Designing a minibinder against a Bacillaceae sporulation protein

A leucine stands out among threonines and charged side chains on one surface of the target, a sporulation protein from Bacillaceae. Every structure and binding effect described here is a computational prediction, not a measurement.

Target sequence: MFKKCLHLLKIGSTNVDLVLDAYEYKSGELVTGYFEIKGGKLNQKIKRLECDLILKDTNTKKKQGIESATTILMTKTINSSEVTKIPFKYIIPTELQSTSKDFIYLFQTKIIFHDNLRDMDYDEIKICS

Starting binder, 63 residues: QNAYERYKRLIALAEKLEEYARENLGVQVIINPEPEAENEEEAIEYFAYMIAEFILIILEKLQ

In silico complex, binder last:
């Protein structure tokens, strides 16, 4: 009943999701996929996408940025109910530890609009040996 | 100095900025070509706007 206020800010807004071709990788491997952007109630002009690689501690639940995977500059207006796809490519750093019980890796995707509104999504990946 | 030649110069500049960011700042910044432009002059305007944003990102990283 009372988690409603944060959810209301996301109702009817433009959505972003990172869709990956695979969800398990080795360090140094090329990640491929695309960002899927779905229009909300209002037309919004996209300023940029930001995608960061994040380490999350599974015990404390704290997140720590590892690096920026990509930043994509654009001036596209996305209309209500429109769906658009933007290619994603990123090479995982070679020095990363494999995923363990103590931490997980996430891609954090942010879409920034010209009116400075934002949306965010997380996508888990595993790094194997 | 027609719009086509100006557009080609902006593409070349974007490629150099992307290379600079990768080689010197260790970041991947990509300019996504604007599909909404109705003519070359509008495409130049959109591209120039993205170049300006890119330069601001570079300046922020240098500090």
């Amino acid at each position: 009943m009372f988690k409603k206020c944060l959810h209301l800010l996301k109702i009817g807004s433009t959505n972003v999701d990172l869709v990956l071709d695979a969800y398990e990788y080795k360090s140094g491997e090329l990640v491929t996929g695309y960002f899927e952007i779905k229009g909300g109630k209002l037309n919004q002009k996209i300023k940029r996408l930001e995608c960061d690689l994040i380490l999350k501690d599974t015990n404390t639940k704290k997140k720590q940025g590892i690096e920026s995977a990509t930043t994509i500059l654009m001036t596209k207006t996305i209309n209500s109910s429109e769906v658009t796809k933007i290619p994603f490519k990123y090479i995982i750093p070679t020095e990363l530890q494999s995923t363990s019980k103590d931490f997980i890796y996430l891609f954090q995707t942010k879409i920034i609009f010209h009116d400075n509104l934002r949306d965010m999504d997380y996508d888990e990946i595993k790094i194997c040996s | 100095q027609n719009a086509y030649e100006r557009y080609k110069r902006l593409i070349a500049l974007a490629e150099k900025l992307e290379e600079y960011a990768r080689e010197n700042l260790g970041v991947q910044v990509i300019i996504n070509p604007e599909p909404e432009a109705e003519n070359e002059e509008e495409a130049i305007e959109y591209f120039a706007y993205m170049i300006a944003e890119f330069i601001l990102i570079i300046l922020e990283k240098l500090q």

Each variant is compared with the parent sequence, the best design so far. The first parent has no reliably modelled position on the target.

1. Would passing over glutamate 53 to methionine with phenylalanine 54 to serine mean missing a better binder? No, predicted binding declines. The binder's second helix loses a charge and an aromatic ring, but neither design docks convincingly, so contacts cannot explain the result.

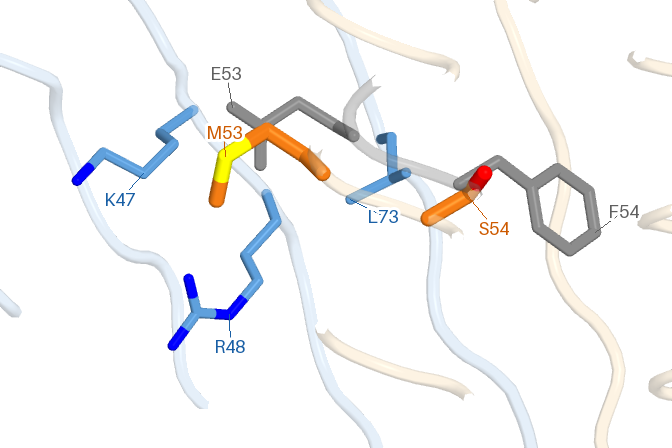
Glutamate 53 to methionine and phenylalanine 54 to serine, old side chains gray and new orange, with target Lys47, Arg48 and Leu73 in blue. The close-ups each come from a single predicted structure, whose polar contacts are dashed; some don't hold up in repeat predictions, and the text doesn't count them.

2. Is tyrosine 49 to phenylalanine better, worse or a tie? A predicted tie, so the parent stays. Without its hydroxyl, this second-helix ring rests against target Lys47 and His114, to no clear advantage.

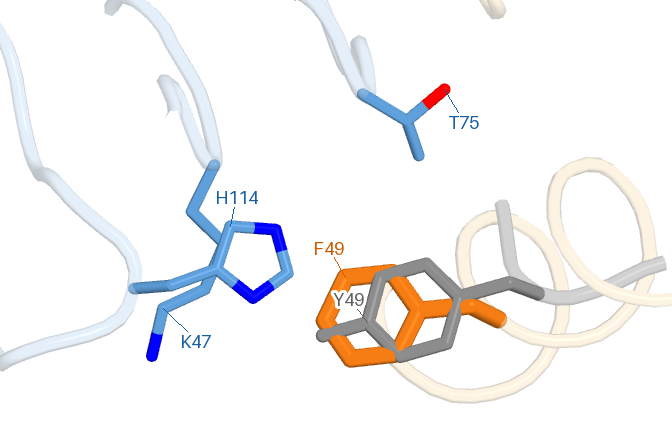
Tyrosine 49 to phenylalanine, with target Lys47, Thr75 and His114.

3. Is binding gained or reduced with isoleucine 31 to proline plus phenylalanine 54 to tryptophan? Reduced, by prediction. Proline may distort the binder's strand and tryptophan may crowd its helix, but there is no dependable complex to consult.

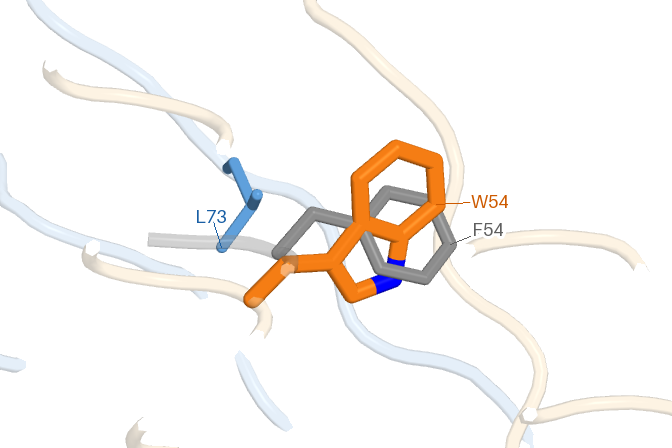
Phenylalanine 54 to tryptophan, with target Leu73.

4. Can isoleucine 30 to histidine with glutamate 53 to methionine be regarded as beneficial? No, the pair is computed to be detrimental. The binder's strand becomes more polar and its helix less so, while docking remains too uncertain to explain why.

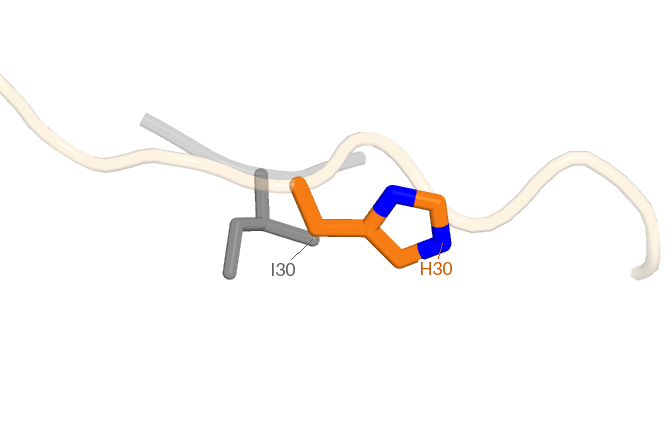
Isoleucine 30 to histidine, with the old binder overlaid on the new pose.

5. What should tyrosine 49 to lysine with phenylalanine 54 to arginine do to binding? The prediction is that they weaken it. Positive charges on the helix might repel the target's lysines and arginines, although no trustworthy placement supports this guess.

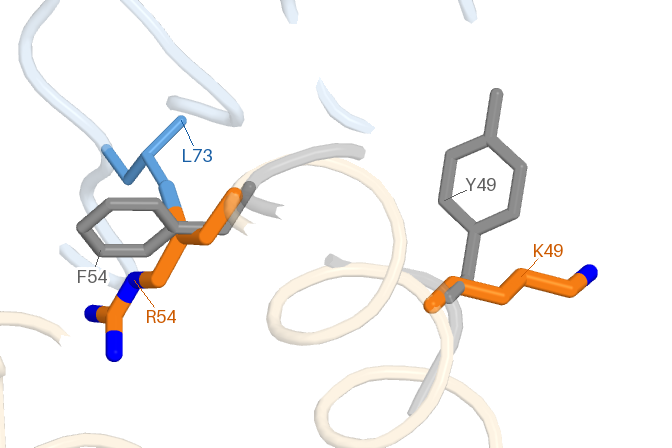
Tyrosine 49 to lysine and phenylalanine 54 to arginine, with target Leu73 and the old binder overlaid on the new pose.

6. Do glutamine 28 to proline, glutamate 53 to aspartate and isoleucine 57 to valine make a stronger binder? Yes, it is predicted to be stronger, and all three carry forward. A defined interface appears. In a binder loop, Pro28 meets target Ser68 and hydrogen-bonds to Thr71, backbone to backbone. On the helix, Asp53 lies against target Lys47 and forms a salt bridge with Arg48, while Val57 touches target Arg48 and Thr71. No single replacement can claim the credit.

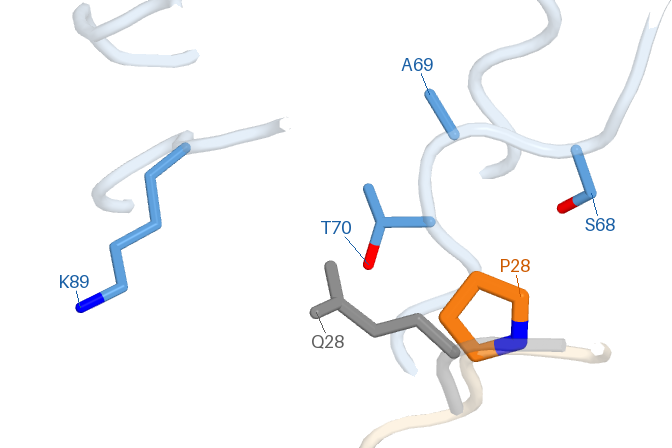
Glutamine 28 to proline, with target Ser68, Ala69, Thr70 and Lys89.

7. Would skipping tyrosine 49 to glutamate mean overlooking a better binder? No, modelled binding is about the same, and the parent stays. The tyrosine has no lasting partner, whereas glutamate pairs with target Lys45. That attraction may only repay the cost of drawing the charges away from water.

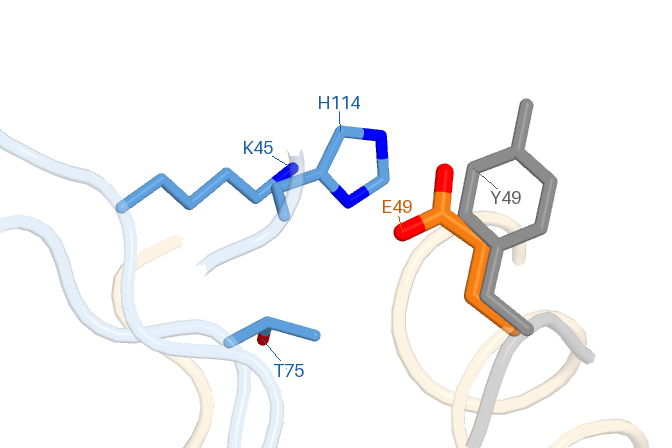
Tyrosine 49 to glutamate, with target Lys45, Thr75 and His114.

8. Is glutamate 36 to asparagine with aspartate 53 to glutamate better, worse or a tie? Worse, as computed. Binder loop residue 36 gives up its packing and salt bridge with target Lys76 and its hydrogen bond to the Thr77 backbone. The longer Glu53 only grazes target Lys47, Arg48 and Leu73, losing its salt bridge, and binder Val57 also leaves Arg48. Either replacement could be responsible.

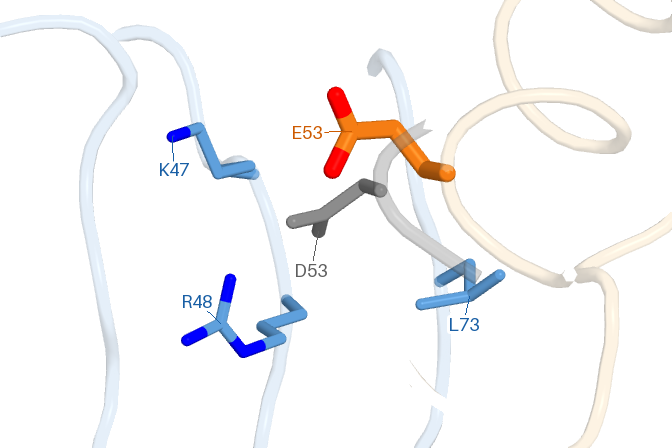
Aspartate 53 to glutamate, with target Lys47, Arg48 and Leu73.

9. Does binding rise or fall with valine 29 to isoleucine plus tyrosine 49 to glutamate? It is predicted to rise, and both join the parent sequence. On the binder's strand, valine touches target Thr71 and Leu73, while isoleucine keeps only Leu73. Glu49 merely brushes target Lys45, Thr75 and His114. Since the glutamate alone ties, the larger hydrophobic residue probably helps, by itself or in combination.

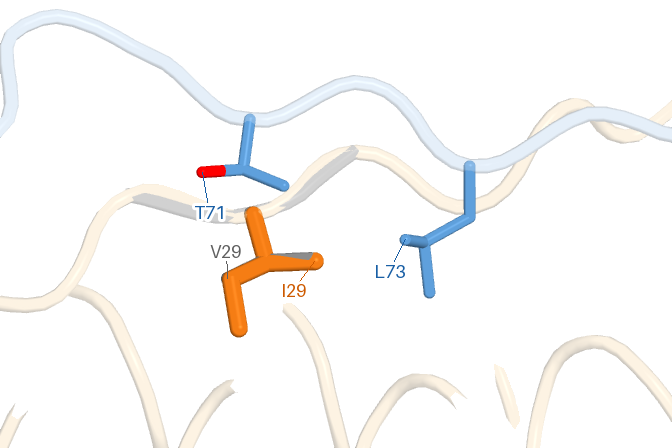
Valine 29 to isoleucine, with target Thr71 and Leu73.

10. Is isoleucine 29 to phenylalanine with isoleucine 30 to tryptophan beneficial? No, it is predicted to be severely detrimental. In the parent, Ile29 contacts target Leu73, while Ile30 lies against target Ile72 and pairs its backbone with Thr71 and Leu73. The variant has no reliable placement, perhaps because bulky rings obstruct this strand pairing.

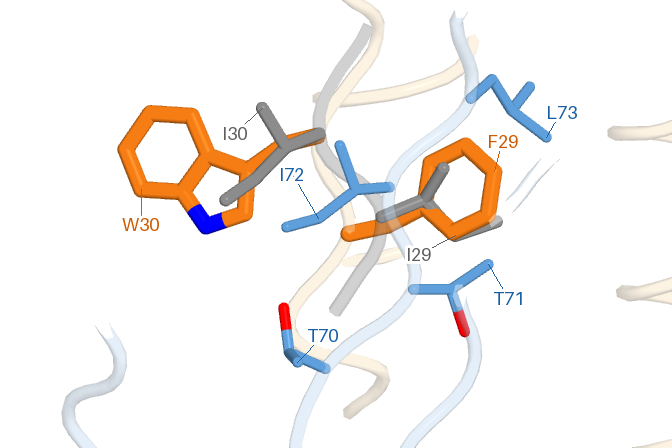
Isoleucine 29 to phenylalanine and isoleucine 30 to tryptophan, with target Thr70 through Leu73.

11. What, if anything, should proline 28 to tyrosine do to binding? It is expected to weaken it greatly. Proline's contacts with target Ser68 and Thr71 give way to uncertain docking. The large ring may not fit where the backbones meet.

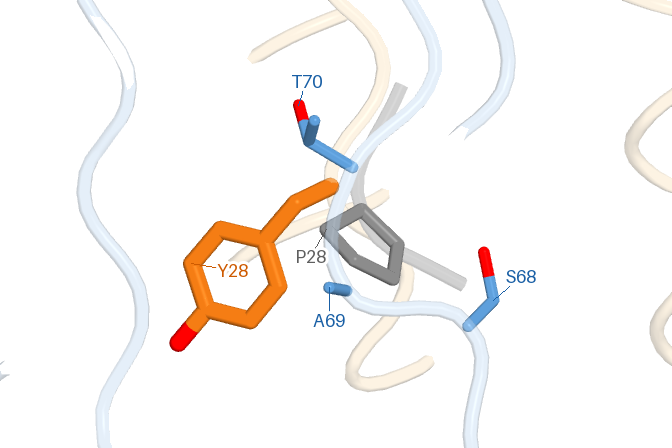
Proline 28 to tyrosine, with target Ser68, Ala69 and Thr70.

12. Does glutamate 36 to glutamine with glutamate 49 to isoleucine outperform the parent sequence? No, predicted binding is equivalent, and neither is kept. Gln36 retains the hydrogen bond to target Thr77 but loses the packing and salt bridge with Lys76. Ile49 settles against target Thr75, while binder Val57 leaves target Thr71. Gains and losses may cancel.

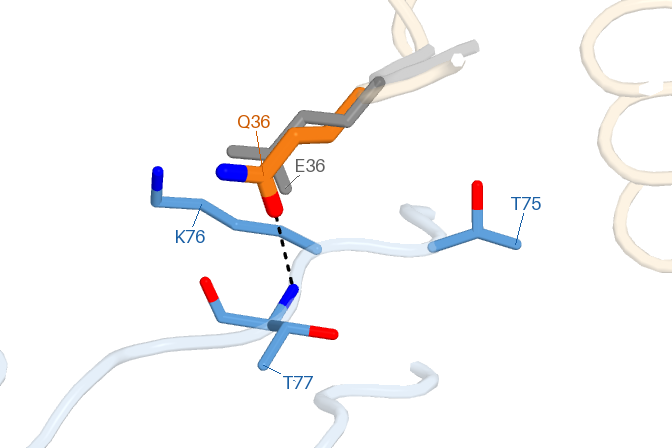
Glutamate 36 to glutamine, with target Thr75, Lys76 and Thr77.

13. Would passing over proline 28 to tyrosine with isoleucine 30 to tyrosine mean missing a better binder? No, computed binding falls sharply. The backbone pairing with target Thr71 and Leu73 can no longer be modelled reliably. Binder Tyr28 alone already causes a large drop, so the effect of Tyr30 is unknown.

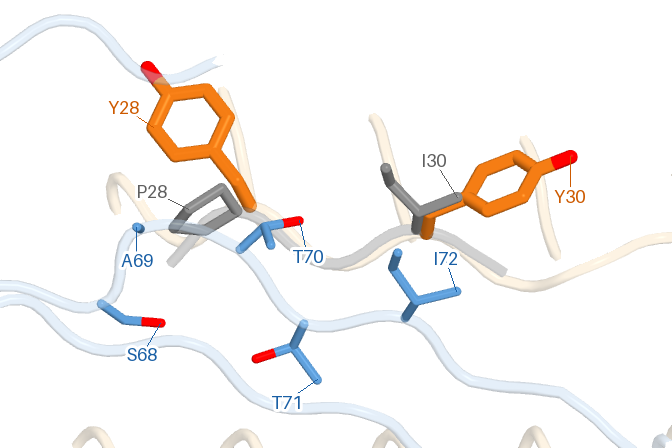
Proline 28 and isoleucine 30 each to tyrosine, with target Ser68 through Ile72.

14. Is isoleucine 31 to phenylalanine with tyrosine 46 to glycine better, worse or a tie? Better, by prediction, and both are kept. On the strand, Phe31 presses against target Leu73, which isoleucine scarcely reaches. On the helix, Gly46 gives up most of tyrosine's contact with target Thr75. Elsewhere, binder Asn32 shifts from target Met74 to Ile72, binder Asp53 reaches Leu73, and binder Glu36 parts from target Lys76. Fuller burial of the leucine may explain the gain, but neither replacement is tested alone.

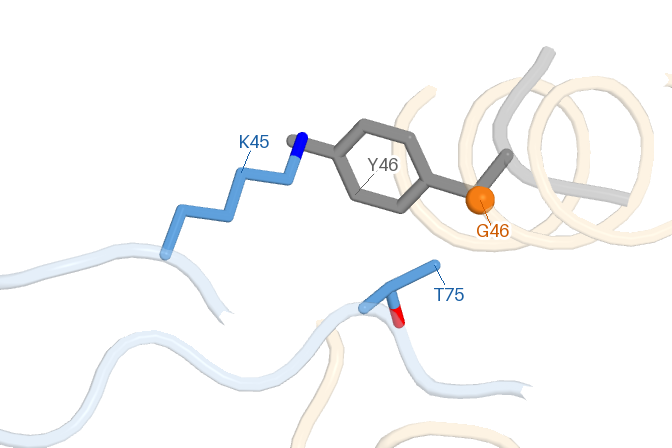
Tyrosine 46 to glycine, with target Lys45 and Thr75.

15. Is binding gained or reduced with glutamate 34 to asparagine? Gained, as modelled, and it carries forward. The loop glutamate only skims target Thr75 and Lys76, whereas asparagine rests against Lys76. Binder Glu36 regains its salt bridge to that lysine, though it nears the negative target Glu82, and binder Ile30 loses its packing with target Ile72. Removing a neighboring acid may let the loop settle around the lysine.

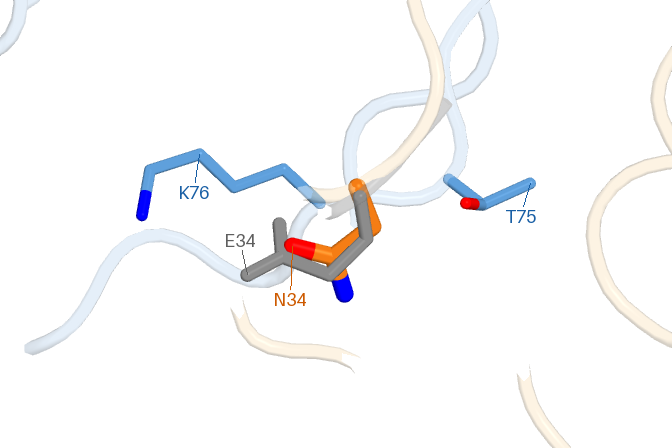
Glutamate 34 to asparagine, with target Thr75 and Lys76.

16. Can proline 28 to glutamine with asparagine 32 to tyrosine be considered beneficial? No, the predicted effect is negligible, and the parent stays. Both loop positions keep their backbone pairing. Gln28 loses target Ser68 but adds hydrogen bonds to Thr70 and the Lys89 backbone, while Tyr32 reaches beyond target Ile72 to Met74 and Ile86. Extra contacts need not help, and proline appears dispensable, at least in this pair.

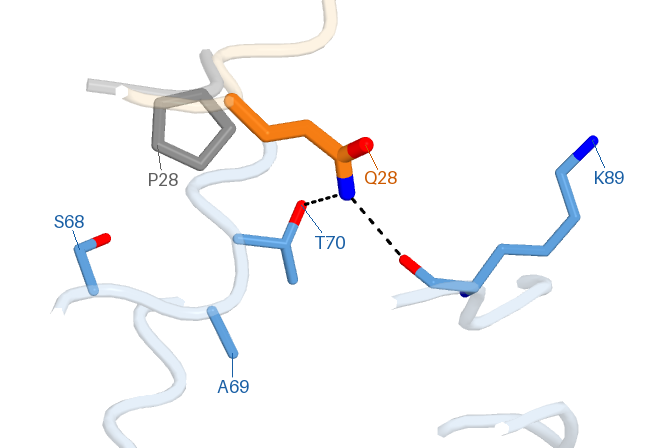
Proline 28 to glutamine, with target Ser68, Ala69, Thr70 and Lys89.

17. What should glutamate 36 to aspartate do to binding? It is expected to strengthen it, and the replacement is kept. Either acid pairs with target Lys76 and sits near Glu82, but binder Pro35 now also meets the lysine. The shorter side chain may draw the loop closer.

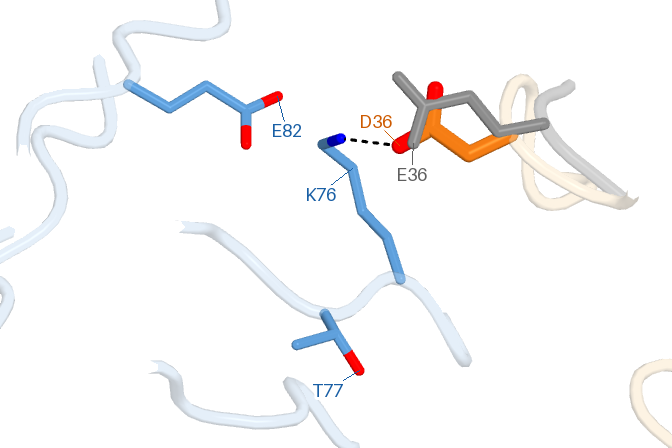
Glutamate 36 to aspartate, with target Lys76, Thr77 and Glu82.

Variant 17 is the best overall, with a confidently modelled interface and far better predicted binding than the start.

Final sequence: QNAYERYKRLIALAEKLEEYARENLGVPIIFNPNPDAENEEEAIEGFAEMIADFILVILEKLQ

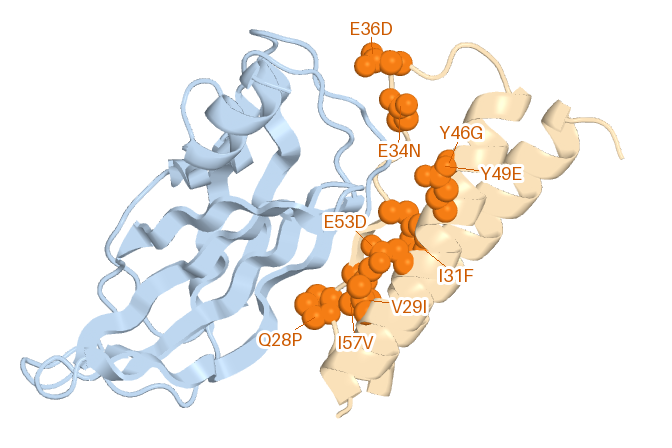
The final complex, target pale blue and binder pale orange, with side chains that differ from the start as orange spheres.

The predictions favor a binder whose backbone at positions 28, 30 and 32 pairs with target Thr71 and Leu73, while hydrophobic Ile29, Phe31, Met50 and Phe54 gather around that leucine. They accept an aromatic ring at binder position 31, but disfavor tyrosine at 28 and bulky rings at 29 and 30 together.

Around this core, they favor short side chains: binder Asp53 and Val57 against target Arg48, and binder Asn34, Pro35 and Asp36 around target Lys76. Binder position 49 tolerates aromatic, aliphatic or acidic residues, though positive charges at 49 and 54 together fare worse. Every variant replacing Phe54 also loses predicted binding, always alongside another replacement, so keeping it is the cautious choice.